Side chain choices in a minibinder against the ppzA carrier domain

A methionine on a helix marks this site on the carrier domain of peramine synthetase ppzA from Metarhizium majus, with a mix of hydrophobic, polar and charged residues for company. The binder was a 73-residue minibinder that met the site with three helices.

Target sequence: QPLTGMERLLCDVWSKVLRLERRTIGPESNFFHLGGDSIAAMKSVGEARKSGIKVAVADVFRHPSLQDLSRQSRYIE

Starting binder: MSESAKGIVILVVREIKKKVEAAGWTKQQAVDFLEETKAWYFDVARLDSMPESKAIFKGVGEGAHELIKEVLQ

Structure prediction before any mutation:
């Protein structure tokens, strides 16, 4: 199943922060089940900003799946 | 700052403290890590445009500063 544009960008962020290959991360993957902790979650928001993604810190905790977080995220204008 | 935002700050600072305690570092190594951590969180907070996210990043940076004080006492 192909990722959407936003899902792909966030997948790249998660891959970098969690040190996982992109192919191990799918739309229903949960950040914390992939081995992310609260420190990694904060780093992922910082890394997302560098990639032009507007992600609220609280959304990572409330919507930890790749697809759900993608729905909450917006491009930085 | 909301209760959930305060909870996130507490959680993150607690995890940072656990990492430092588990690392087997000298005091100087722990301080170096915490200073770098503090700087990173303040830098990200400075660049963040969303007020609640900004407050959370800043709060974690302040928590890292308090951990430095604990290491040095």
């Amino acid at each position: 199943q192909p990722l959407t544009g936003m899902e792909r960008l966030l997948c790249d962020v998660w891959s970098k922060v969690l040190r996982l290959e992109r192919r191990t991360i799918g739309p229903e993957s949960n950040f914390f089940h992939l081995g992310g902790d609260s420190i990694a979650a904060m780093k992922s928001v910082g890394e997302a900003r560098k990639s032009g993604i507007k992600v609220a810190v609280a959304d990572v905790f409330r919507h930890p799946s790749l697809q759900d977080l993608s729905r909450q995220s917006r491009y930085i204008e | 700052m909301s209760e959930s935002a305060k909870g996130i700050v507490i959680l993150v600072v607690r995890e940072i403290k656990k990492k430092v305690e588990a690392a087997g570092w000298t005091k100087q190594q722990a301080v170096d890590f915490l200073e770098e951590t503090k700087a990173w969180y303040f830098d990200v907070a400075r660049l963040d445009s969303m007020p609640e996210s900004k407050a959370i990043f800043k709060g974690v940076g302040e928590g890292a500063h308090e951990l430095i004080k604990e290491v040095l006492q």

All structures and binding effects here were computed, not measured. Each design was made from, and compared with, the best one so far, which I call the reference.

1. The complex between the target and the E15D variant was predicted to be far tighter than the starting one. In binder helix 1, E15 had rested against target I39 with its negative charge close to target D37. The shorter aspartate kept the I39 contact and hydrogen bonded to target S38, probably trading a repulsion for a useful polar interaction. This design became the reference.

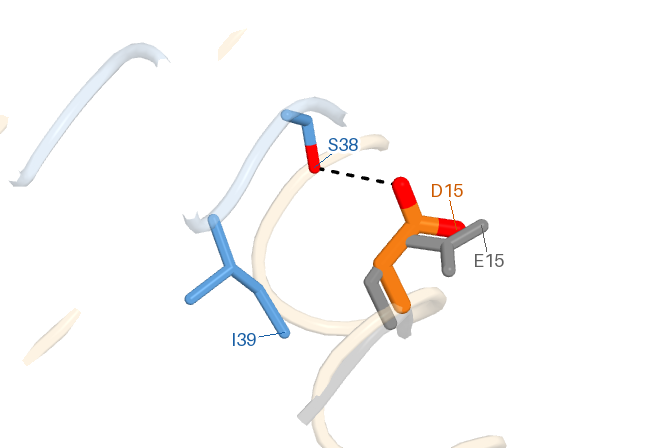
E15D with target S38 and I39, showing the old side chain in gray, the new one in orange and target residues in blue. Only one of the repeated predictions is pictured each time, with dashes for its possible hydrogen bonds; the text follows the consensus of the predictions, so the two can differ.

2. Predicted engagement of the target waned with M50V. From a binder loop, methionine had stretched along target K54, V55 and A56. Valine touched only K54, apparently too short to cover this strip of target loop, so M50 stayed.

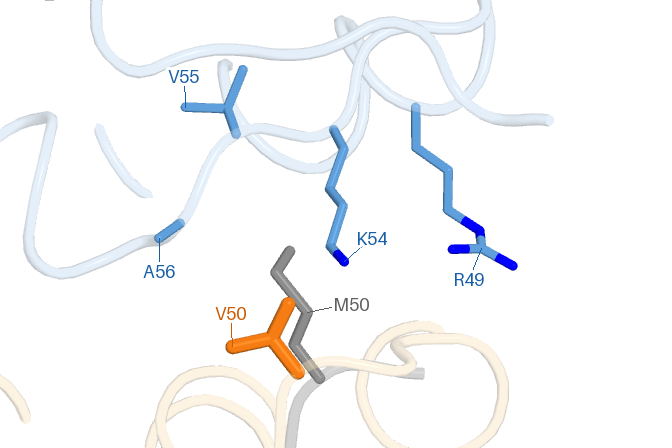
M50V with target R49, K54, V55 and A56.

3. For F57S, modelled binding deteriorated sharply relative to the reference. The phenylalanine in binder helix 3 had covered the hydrophobic patch of target M42, V45 and V57. Serine only grazed M42 and V57, and binder M50 lost target V55. A small polar group presumably left the patch unfilled.

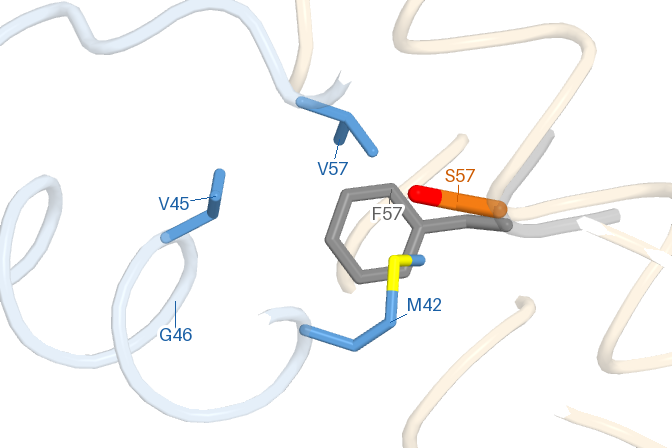
F57S with target M42, V45, G46 and V57.

4. Binding after I8Q was predicted to be much weaker. I8, in binder helix 1, had sat against target A58 and F61. The variant could not be placed reliably, so I can only infer that a polar amide suited this nonpolar surface poorly.

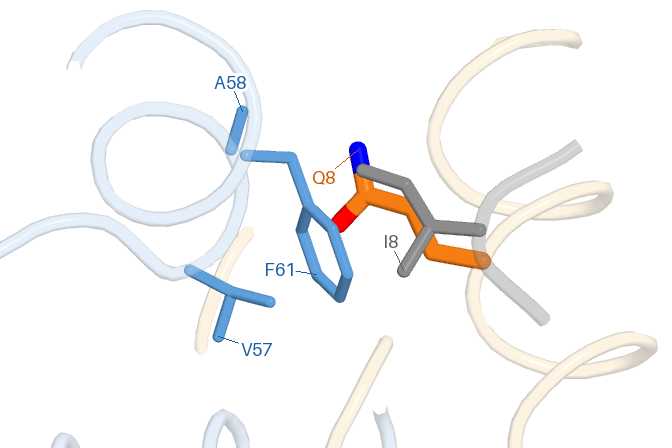
I8Q with target V57, A58 and F61.

5. The V60F complex was computed to be far less tight than the reference. V60, in binder helix 3, had only brushed target M42, and phenylalanine gave no trustworthy binding geometry. The ring may have crowded its neighbours, since a light contact need not mean spare room.

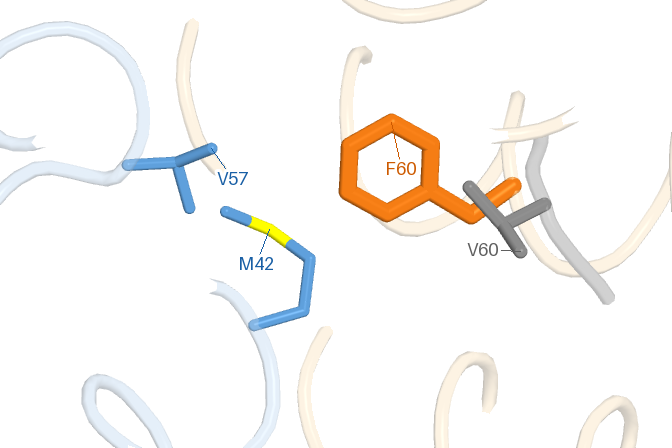
V60F with target M42 and V57.

6. Engagement by the I56Y variant fell steeply in the prediction. Isoleucine in binder helix 3 had contacted target M42 and V57, whereas tyrosine kept only V57. Binder M50 also lost target V55 and A56, and binder S53 lost its hydrogen bond to the target V57 backbone. The larger side chain seemed to unsettle this whole region.

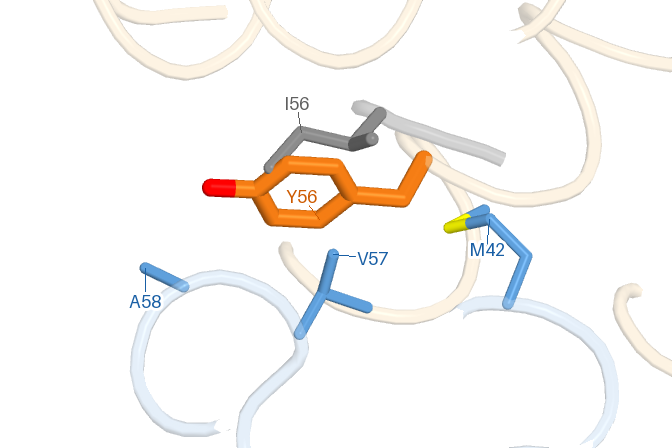
I56Y with target M42, V57 and A58.

7. For I8V, predicted binding deteriorated greatly. Valine, just one carbon smaller, held on to target F61 but no longer reached A58. Packing of binder M50 on target V55 and of binder S53 on target V57 also disappeared, suggesting that the full isoleucine helped seat the binder.

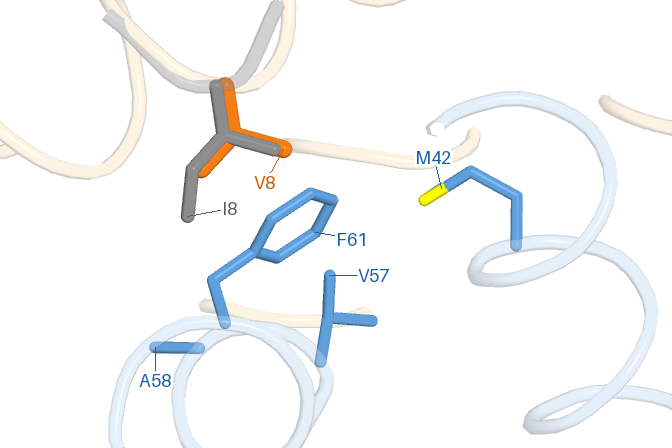
I8V with target M42, V57, A58 and F61.

8. Binding after M50W was modelled as weaker. Tryptophan kept target K54 and reached I76, but gave up V55 and A56. Binder I8 picked up target V57, while binder S53 lost both its packing and its hydrogen bond there. Flexible methionine probably followed the target loop better than either valine or a rigid ring.

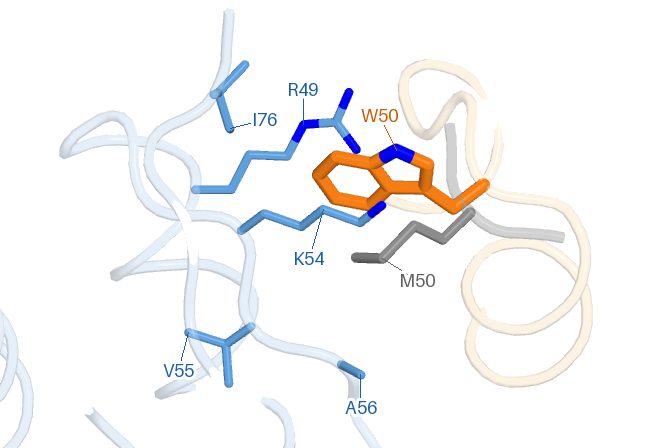
M50W with target K54, V55, A56 and I76.

9. The S4E complex was predicted to be tighter than the reference. Serine, near the start of binder helix 1, had made no lasting target contact. Glutamate formed a salt bridge with target R62, likely because it supplied both the reach and the opposite charge. The reference now carried S4E+E15D.

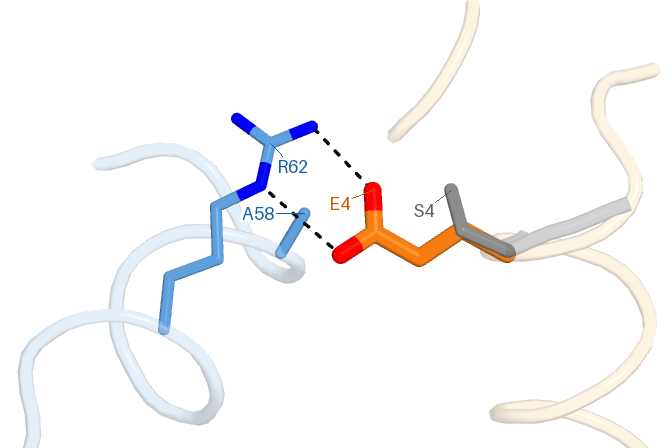
S4E with target A58 and R62.

10. Computed engagement by the F57D variant waned drastically, and no dependable pose emerged. Like serine, aspartate removed the ring that had covered target M42, V45 and V57. Burying a charge against those residues would be expected to add a further cost.

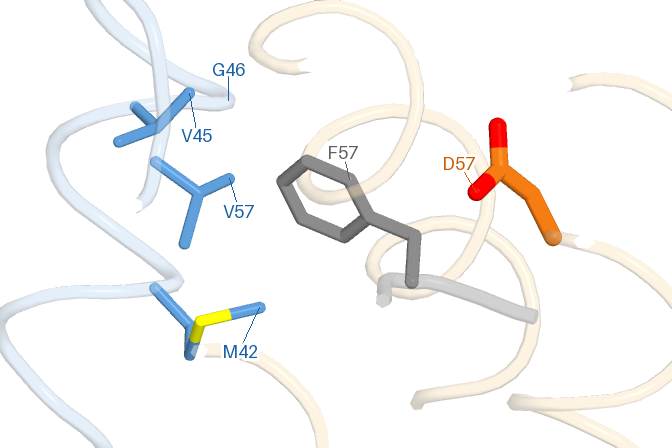
F57D laid onto the earlier design's pose, with target M42, V45, G46 and V57.

11. For K19R, predicted binding stayed about the same. Lysine in binder helix 1 had skimmed target I39, while arginine packed against it and formed a salt bridge with target D37. The added contacts did not explain the flat result, though exposed salt bridges often contribute little. K19 was kept.

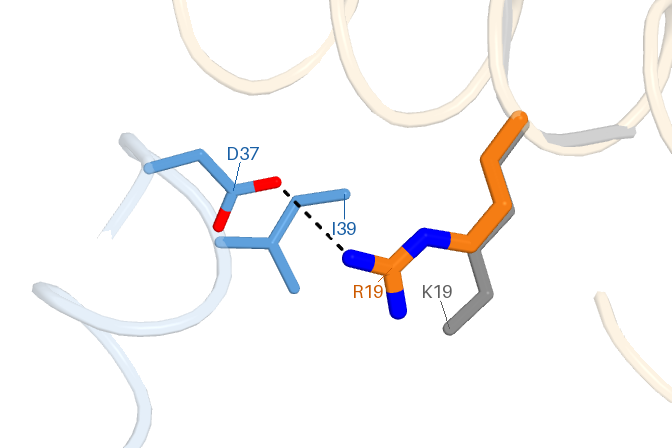
K19R with target D37 and I39.

12. Binding after V12Y was computed to be far weaker. V12, in binder helix 1, had nestled against target S38 and M42. The variant's placement was uncertain, but the simplest reading is that tyrosine was too large for the space.

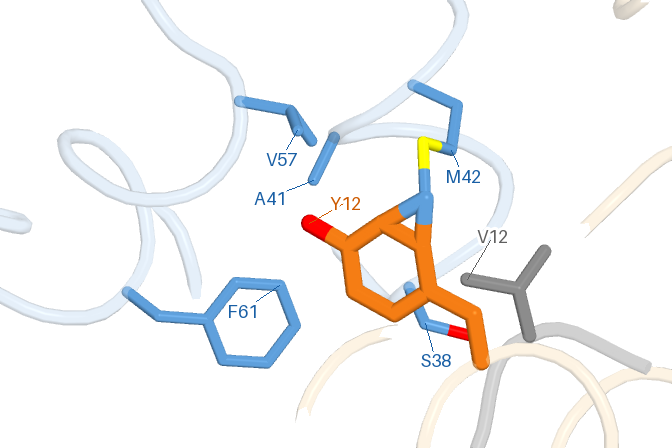
V12Y with target S38, A41, M42, V57 and F61.

13. The V12M complex was modelled as much less tight than the reference. Methionine still touched target S38 and M42, but binder W40 lost target K43 and binder S53 stopped packing against target V57. Together with V12Y, this suggested that even flexible extra bulk disturbed the fit.

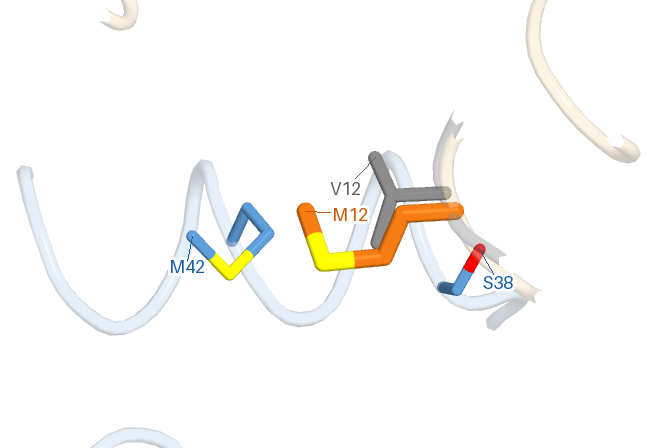
V12M with target S38 and M42.

14. Predicted engagement by the I8L variant dropped steeply. Leucine contacted target A58 and F61 as isoleucine had, and only the packing of binder S53 on target V57 was lost, which hardly explained so large an effect. Given the glutamine and valine results, isoleucine's particular shape probably mattered.

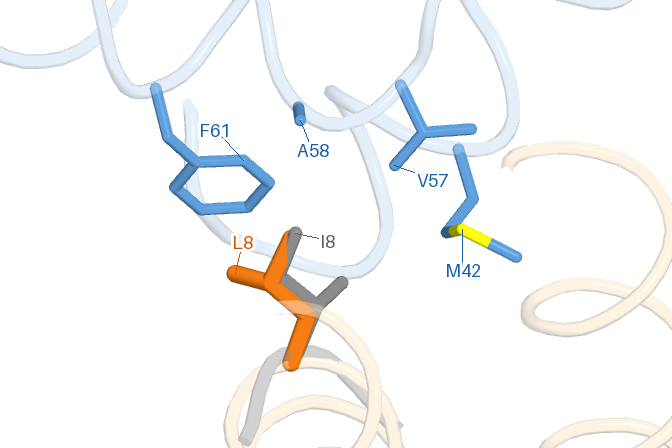
I8L with target M42, V57, A58 and F61.

15. For W40L, computed binding deteriorated severely. Tryptophan in binder helix 2 had lain over target K43 and G46, where leucine made no stable contact, presumably for lack of reach. Elsewhere, binder K19 and V60 gained packing on target I39 and M42, respectively. However, K19 also came near the like charge of target K43, and binder S53 lost its packing on target V57.

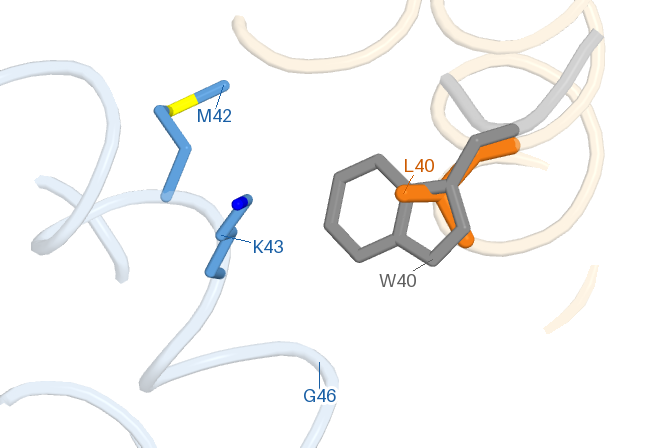
W40L with target M42, K43 and G46.

16. Binding after I56M was predicted to be far weaker. Like tyrosine, methionine kept target V57 but lost M42, and binder S53 lost its hydrogen bond to V57, this time along with its packing. Hydrophobicity alone seemed unable to replace the compact, branched isoleucine.

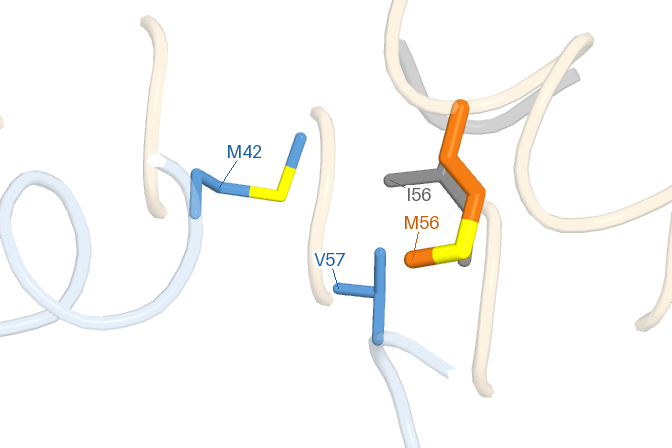
I56M with target M42 and V57.

17. The V44Q complex was computed to be tighter than the reference. Valine in binder helix 2 had lacked a steady partner on the target, whereas glutamine hydrogen bonded to target R49. Binder L47 and D48 also gained packing on that arginine, and these gains apparently outweighed binder W40 losing target G46. The reference became S4E+E15D+V44Q.

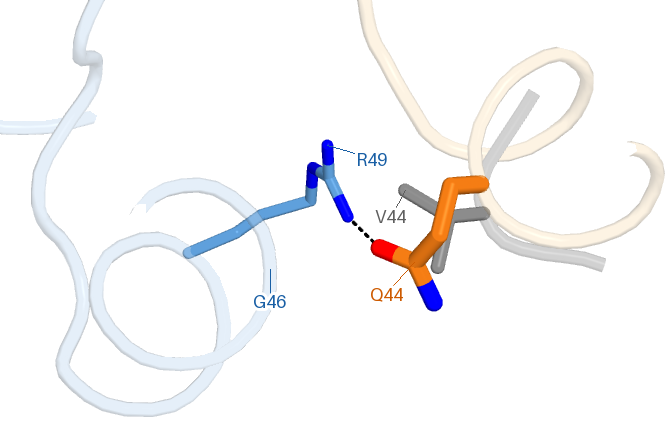
V44Q with target G46 and R49.

18. With I56Y made on this updated reference, modelled engagement waned. Tyrosine touched target V57 and A58 but again missed M42, while binder I8 lost A58 and binder E4 lost its packing on target R62. The ring may have intruded on the space used by I8, and the mutation was not kept.

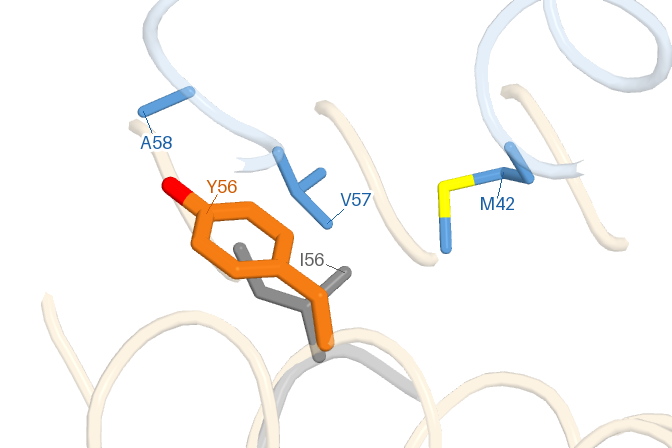
I56Y with target M42, V57 and A58.

The best design overall was S4E+E15D+V44Q, with a confidently modelled interface and far stronger predicted binding than the start.

Final binder: MSEEAKGIVILVVRDIKKKVEAAGWTKQQAVDFLEETKAWYFDQARLDSMPESKAIFKGVGEGAHELIKEVLQ

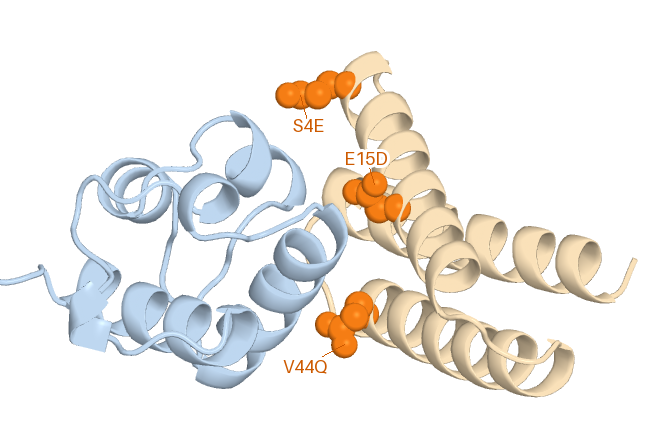
The whole final complex, with the target in pale blue, the binder in pale orange and side chains that differ from the start as orange spheres.

For this target, the predictions favored a closely fitted hydrophobic centre: an aromatic F57, a branched I56 and a small V12 on the binder around target M42, with I8 against target A58 and F61. Beside these, they favored a large W40 over target K43 and a flexible M50 along the target loop, with binder S53 hydrogen bonded to the target V57 backbone.

Around that centre, they favored polar binder residues of matching length and chemistry: D15 for target S38, E4 for target R62, and Q44 alongside D48 for target R49. They disfavored a glutamate close to target D37, polar replacements at binder positions 8 and 57, extra bulk at 12 and 60, a smaller residue at 40, and even conservative swaps of the isoleucines at 8 and 56.